The binder covers a mostly helical surface on a response regulator from Ornithinimicrobium cryptoxanthini, where nonpolar side chains lie among polar and charged ones, next to a short loop. Every structure and outcome described here comes from computation, and none from a binding experiment.

Target sequence: MDVRVLLVDDQPRYMQALASVVGETVGFTVVGQAGTGEECLRLAPTLRADLVLLDVNLPGLDGVEVARRLRGGDAPPVVVLLSTYDEEAGERFVVESGANAYVTKSAFAPELLTRMWARWSA

Starting design, a 90-residue minibinder: MRRRKRLTEEDLRRIIRENIYTFQLLYNFYENHIRRGGDDSPFSEREYRYLYKFFSDLGFDVFFDEDDLESQEKYIKLIFKELEEVLASQ

Co-folded model of the target and the binder:
């Protein structure tokens, strides 16, 4: 059964590309897309997301706070933060939010997603 | 009949710079599915259709002939070659 992925990013072209490459990745299905943190918080439980790929820079409620709320809930999804900040900032974001990982947008590839999921689902 | 406008190399580089992380994501997909990690061979029809649709939405459809897959592959490779040049210049 495929991993149910919620994508969260406010940049339309990046979101379109992300949905496409994740959807082509064996074992993963994109179940939804959110452009704001508030939308993400509503959709994640509704869609029963297993994995949330979450941009840090969102309009309104930022991604670090969204991740904290997702991870603090009952039976939380795996949350992977995604942004253009450097790895040092990403480590701090993970600590602050309880997210499972941080990946820079420049380093993200669909195959990395497969490796990350295997680590957290074991 | 509407004439399709051809993008210059400078137009292409500008679009890439304005969408750098999007192009990076598509390039990483190409590297892992088309050149190394997916099929052992040239573009699959599915992979081509995905890249074609994305590039068409950015205005690159003026260089693509829907009935000529070799031409389409050539332009996608040109786009990624320009991306490598943009990244190398940073």
């Amino acid at each position: 059964m495929d991993v149910r992925v919620l994508l969260v990013d406010d940049q339309p072209r990046y979101m379109q590309a992300l949905a496409s490459v994740v959807g082509e990745t064996v074992g993963f299905t994109v179940v939804g897309q959110a452009g704001t943190g508030e939308e993400c918080l509503r959709l994640a439980p509704t869609l029963r997301a297993d994995l949330v790929l979450l941009d840090v820079n969102l309009p309104g409620l930022d991604g670090v706070e969204v991740a904290r709320r997702l991870r603090g809930g009952d039976a939380p999804p795996v949350v992977v933060l995604l942004s253009t900040y450097d790895e040092e900032a990403g480590e701090r974001f993970v600590v602050e939010s309880g997210a499972n990982a941080y990946v820079t947008k420049s380093a993200f590839a669909p195959e990395l997603l497969t490796r990350m999921w295997a680590r957290w689902s074991a | 009949m509407r004439r399709r406008k051809r993008l210059t190399e400078e137009d292409l580089r500008r679009i890439i710079r304005e969408n750098i992380y999007t192009f990076q994501l598509l390039y990483n997909f190409y590297e892992n599915h088309i050149r190394r990690g997916g099929d052992d061979s040239p573009f699959s029809e599915r992979e081509y259709r995905y890249l074609y649709k994305f590039f068409s939405d950015l205005g690159f459809d003026v260089f693509f002939d829907e009935d000529d897959l070799e031409s389409q592959e050539k332009y996608i490779k040109l786009i990624f070659k320009e991306l490598e040049e943009v990244l190398a210049s940073q």

Each variant is made from the baseline, the best design so far, and compared with it. Target residues are always labelled as such; all others belong to the binder.

## Variant 1: Y50F

What happens when Y50F removes a hydroxyl from helix 3?

Result: The predicted effect is positive. Y50 only grazes target A17, whereas F50 packs against target Q16 and A17, perhaps because a less polar ring settles there more easily. S44 also gains a hydrogen bond to target E24, and E47 packs against that same glutamate. Y50F joins the baseline.

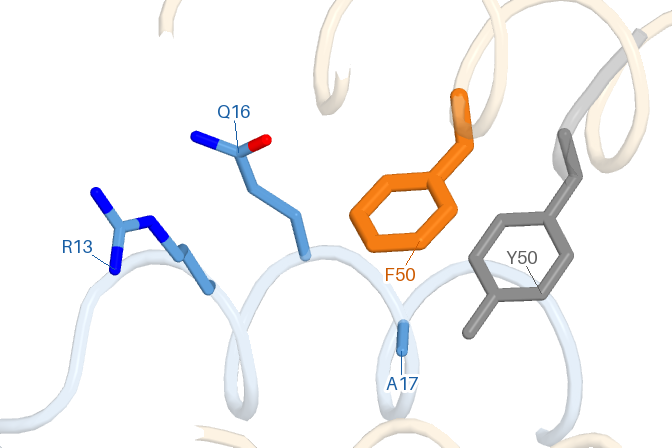
Y50F beside target R13, Q16 and A17, with the old side chain gray, the new one orange and target residues blue. These views use one predicted model apiece and draw its polar contacts as dashes; only those that persist from model to model count as bonds in the text.

## Variant 2: N28Q

How does N28Q, which lengthens an amide side chain on helix 2, fare?

Result: It brings a large predicted loss. N28 hydrogen-bonds to the backbone of target S106 and F108 and rests against target A109. With glutamine, no reliable complex emerges. Backbone partners have little freedom to move, so the extra methylene probably puts the amide out of register.

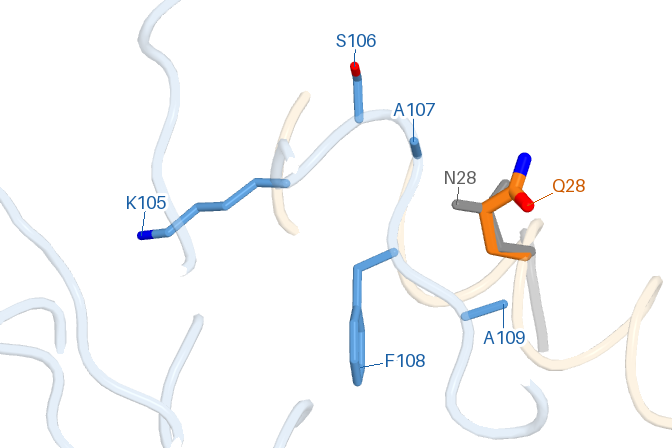
N28Q near target S106, F108 and A109.

## Variant 3: R46Y

What does R46Y do by placing an aromatic ring on helix 3?

Result: It is predicted to be strongly deleterious. R46 lies against target S20 in the baseline, and the variant cannot be placed with confidence. A rigid, neutral ring may be a poor substitute for a flexible cation near the acidic target E24.

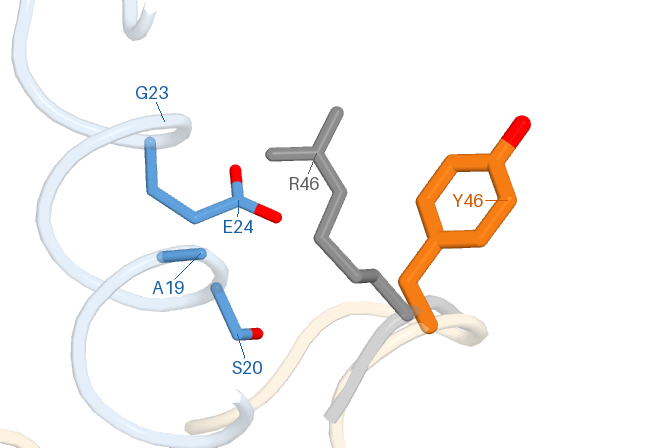
R46Y with target S20, G23 and E24.

## Variant 4: Y21P

What follows from Y21P, early in helix 2?

Result: The predicted effect is strongly negative. Y21 packs against target Y14, T84, K105 and S106, bridging separate parts of the target chain. The proline variant has no dependable binding mode. Proline lacks the reach to span that patch and may also alter the local backbone.

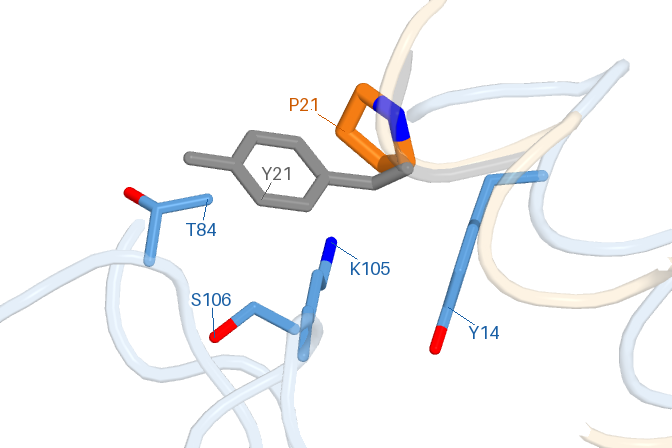
Y21P among target Y14, T84, K105 and S106.

## Variant 5: N19Y+F29V

What is the effect of N19Y+F29V, which enlarges a loop residue and shrinks one on helix 2?

Result: The pair gives a predicted loss. Y19 trades the asparagine's hydrogen bond to target R13 for packing. V29 keeps target V21 and E24 and adds target S20, but no longer reaches target P110. Elsewhere T22, L26 and N32 gain packing, while S44 and R46 lose contacts. This variant alone cannot apportion the loss between its mutations.

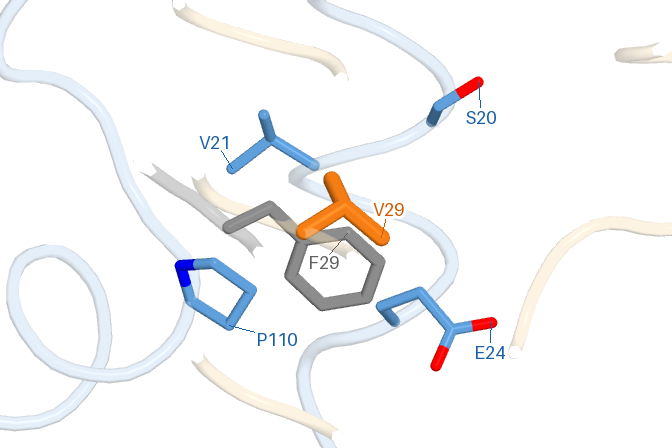
F29V facing target S20, V21, E24 and P110.

## Variant 6: F54P

How does the design respond to F54P in helix 3?

Result: A large loss is predicted. F54 lies against target R13, and with proline the binder's placement becomes uncertain. Removing the ring and disturbing the helix could both contribute, since proline has no backbone NH for helical hydrogen bonding.

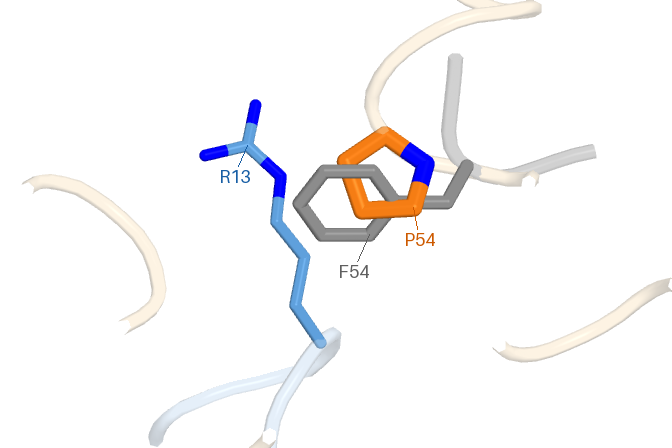
F54P next to target R13.

## Variant 7: L25F

What comes of L25F, a larger hydrophobic residue on helix 2?

Result: The mutation is predicted to be highly deleterious. L25 nestles among target Y14, A17, L18, V21 and F108, the nonpolar center of the site. Phenylalanine yields no trustworthy complex, suggesting that its broad, flat ring does not fit the space leucine fills.

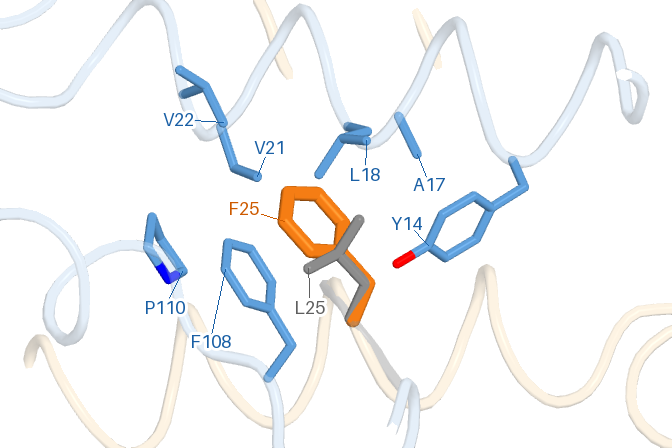
L25F amid target Y14, A17, L18, V21 and F108.

## Variant 8: R46T

What if R46T puts a short polar side chain on helix 3?

Result: The predicted effect is sharply negative. Arginine's packing against target S20 gives way to a complex too uncertain to interpret. Since tyrosine also fares badly, the position may depend on arginine's flexible reach, its charge, or both.

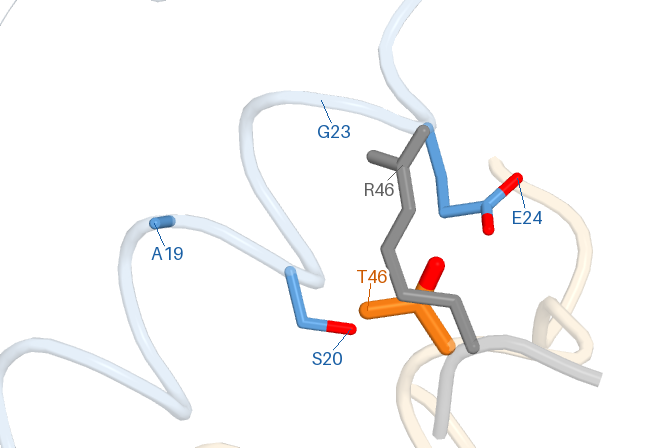
R46T alongside target S20, G23 and E24.

## Variant 9: Y21K

How does Y21K, exchanging a ring on helix 2 for a charged chain, turn out?

Result: It produces a large predicted loss. Tyrosine's fit against target Y14, T84, K105 and S106 is replaced by no convincing arrangement. Lysine suits helices, so the missing ring is the simplest explanation shared with Y21P. Repulsion from target K105 may add to the cost.

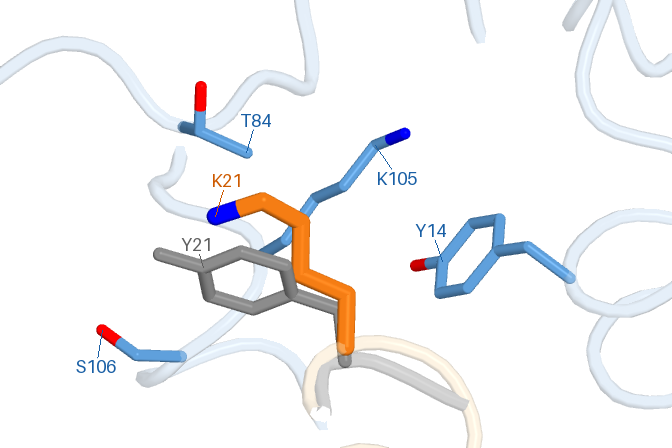
Y21K with target Y14, T84, K105 and S106.

## Variant 10: L26M

Does L26M, a swap between nonpolar residues on helix 2, make a difference?

Result: It is predicted to be severely deleterious. L26 only brushes target A17 and V21, yet the methionine variant finds no reliable position on the target. Such light contacts do not explain so large an effect.

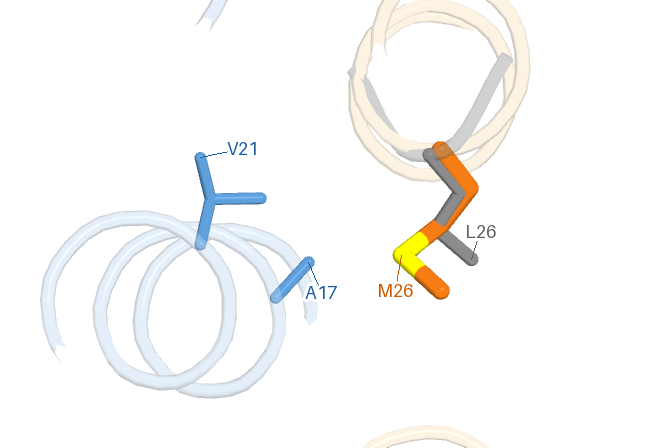
L26M near target A17 and V21.

## Variant 11: L25V

What happens when L25V shortens this helix 2 side chain?

Result: The predicted loss is large. Leucine reaches target Y14, A17, L18, V21 and F108, while valine leaves the binding mode unresolved. Valine probably underfills the patch and is less favorable in helices. Together with L25F, this suggests that shape matters here as well as hydrophobicity.

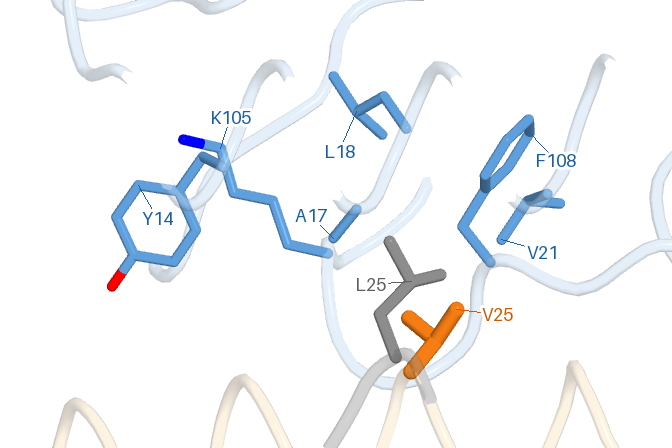
L25V among target Y14, A17, L18, V21 and F108.

## Variant 12: R36N

What does R36N do by removing a positive charge from helix 2?

Result: It is predicted to be neutral. R36 forms a salt bridge with target E111 but also sits near the like-charged target R115, whereas N36 makes no lasting contact. Losing an attraction and a repulsion together may roughly cancel out. The baseline keeps R36.

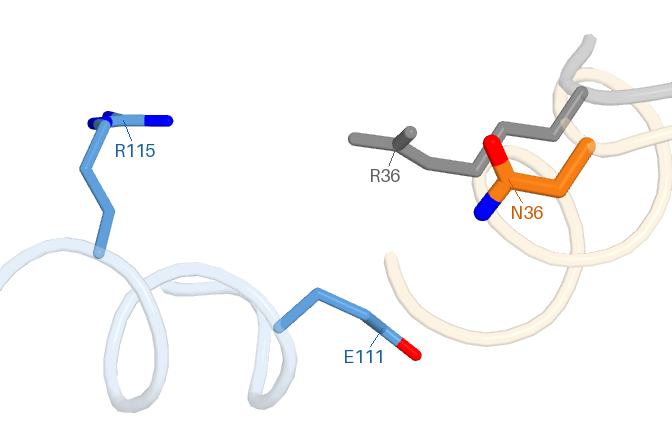
R36N beside target E111 and R115.

## Variant 13: F50H

How does F50H, a smaller and more polar ring on helix 3, compare?

Result: The predicted effect is negative. F50 packs against target Q16 and A17, but H50 merely skims target Q16 and S20. Both R46's packing and E47's hydrogen bond with target S20 disappear. Phenylalanine's advantage over histidine and tyrosine points to a preference for a nonpolar ring.

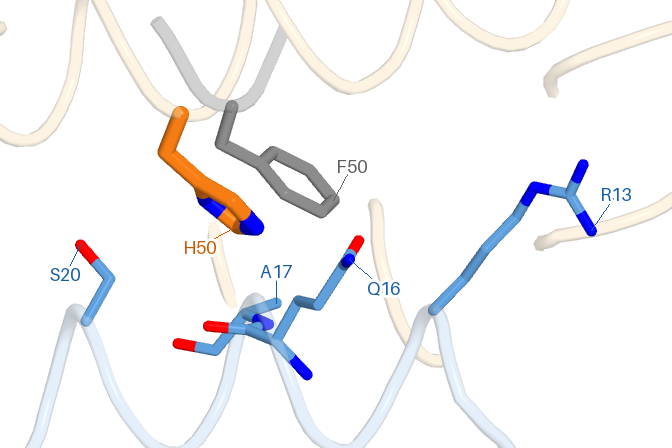
F50H near target Q16, A17 and S20.

## Variant 14: F29V

What does F29V on helix 2 do by itself?

Result: It is predicted to be deleterious. Valine still touches target V21 and E24 but loses target P110, so it seems too short to span the site. R46 also leaves target S20, and F50 leaves target A17. F29V could therefore account for the loss in variant 5, although N19Y's own effect remains unknown.

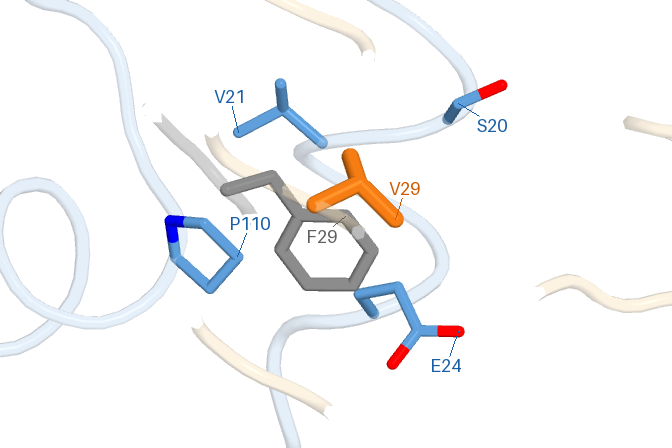
F29V with target V21, E24 and P110.

## Variant 15: N32E

What follows when N32E adds a negative charge to helix 2?

Result: There is a predicted gain. N32 both hydrogen-bonds to and packs against target E111. E32 keeps the packing but loses the bond and brings like charges together, so the contacts do not explain the gain. Glutamate's greater helix propensity, or the nearby target R115, might help. N32E joins Y50F in the baseline.

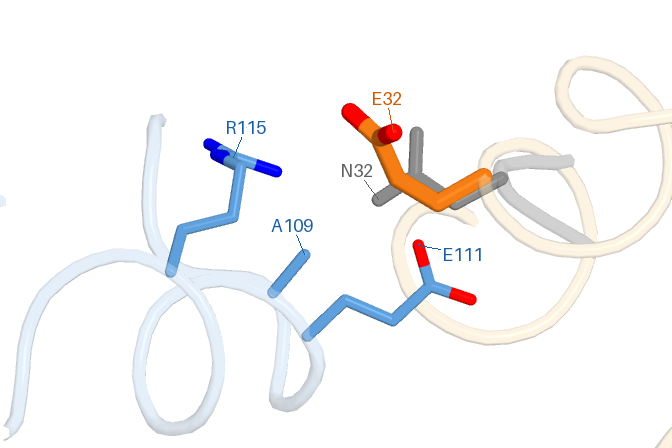
N32E near target A109, E111 and R115.

## Variant 16: N19S+F54Y

How does N19S+F54Y fare, shortening a loop residue and adding a hydroxyl on helix 3?

Result: The combined predicted effect is strongly negative. In the baseline, N19 hydrogen-bonds to target R13 and F54 packs against it; the variant gives no credible complex. Disturbing the surroundings of that arginine may be the cause, but neither mutation can be singled out.

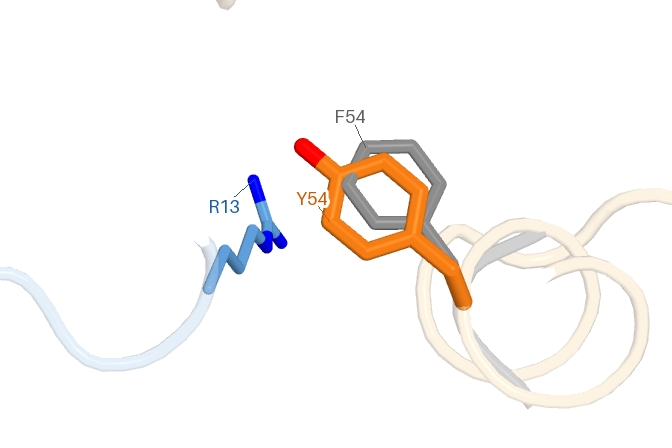
F54Y beside target R13.

## Variant 17: N19D+I76L

What comes of N19D+I76L, an acidic loop residue paired with a change of branching in helix 4?

Result: The pair is predicted to be beneficial. N19's hydrogen bond to target R13 becomes a glancing contact from D19, and position 76 has no persistent target contact before or after. Aspartate may attract the arginine at a distance, and leucine may stabilize its helix, but their contributions cannot be separated. Both enter the baseline.

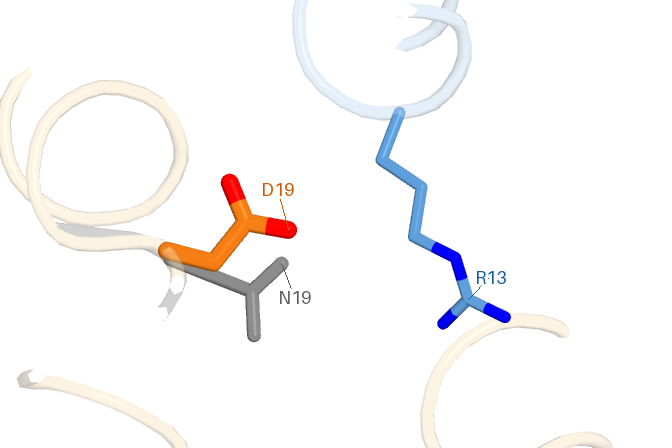
N19D next to target R13.

## Variant 18: F29K

What happens when F29K places a positive charge on helix 2, near target E24?

Result: A large predicted loss follows. F29 packs against target V21, E24 and P110. K29 keeps target V21, hydrogen-bonds to target S20 and forms a salt bridge with target E24, but gives up target P110, which E32 now touches. The salt bridge to target E111 shifts from R36 to R35. As with valine, the missing ring is the likely cost, and new polar contacts apparently cannot repay it.

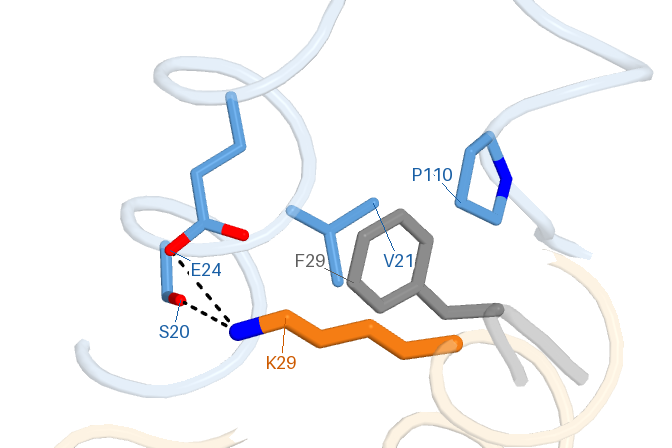
F29K facing target S20, V21, E24 and P110.

## Variant 19: T22V

What is the effect of T22V, which replaces a hydroxyl with a methyl group on helix 2?

Result: The predicted effect is negative. T22 hydrogen-bonds to the backbone of target Y14, whereas V22 only packs against target R13 and Y14. F29 also loses its contact with target E24. Because threonine and valine are similar in shape, the lost hydrogen bond is the probable cause.

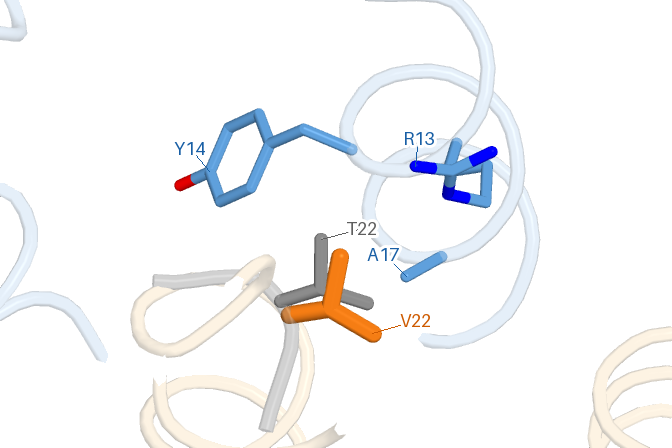
T22V near target R13, Y14 and A17.

## The final design

The best design is variant 17, carrying N19D+N32E+Y50F+I76L. It shows a large predicted gain over the start, and its interface is modelled with confidence.

Final sequence: MRRRKRLTEEDLRRIIREDIYTFQLLYNFYEEHIRRGGDDSPFSEREYRFLYKFFSDLGFDVFFDEDDLESQEKYLKLIFKELEEVLASQ

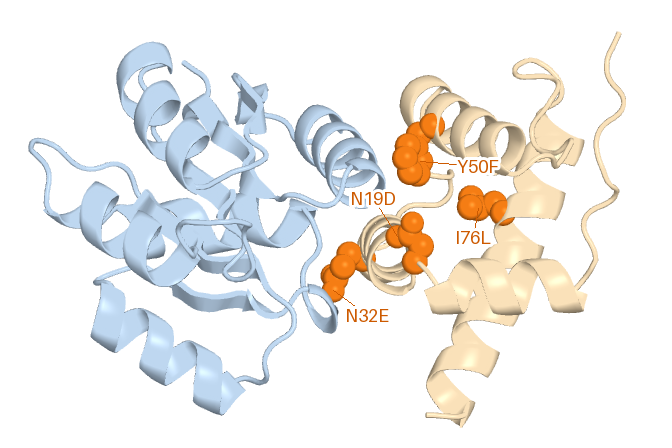
The final complex, with the target pale blue, the binder pale orange and side chains that differ from the start as orange spheres.

## What this target wants

The predictions favor a closely fitted hydrophobic face on helix 2: an aromatic Y21 against target Y14, T84 and K105, leucine at 25 in the nonpolar center, and F29 reaching from target V21 to P110. Beside these, they favor short polar side chains that hydrogen-bond to the target backbone, T22 and N28.

On helix 3, they favor a nonpolar ring at 50 against target Q16 and A17, F54 against target R13, and arginine at 46, which in the final model hydrogen-bonds to the backbone of target G23. Leucine at 26, glutamate at 32 and the pairing of D19 with L76 are also preferred, for less clear reasons, while the salt bridge from R36 appears dispensable.

The predictions argue against proline at 21 or 54, resizing L25, lengthening N28, removing the hydroxyl of T22, and trading the rings at 21, 29 or 50 for smaller, more polar or charged side chains, even when the trade creates a salt bridge.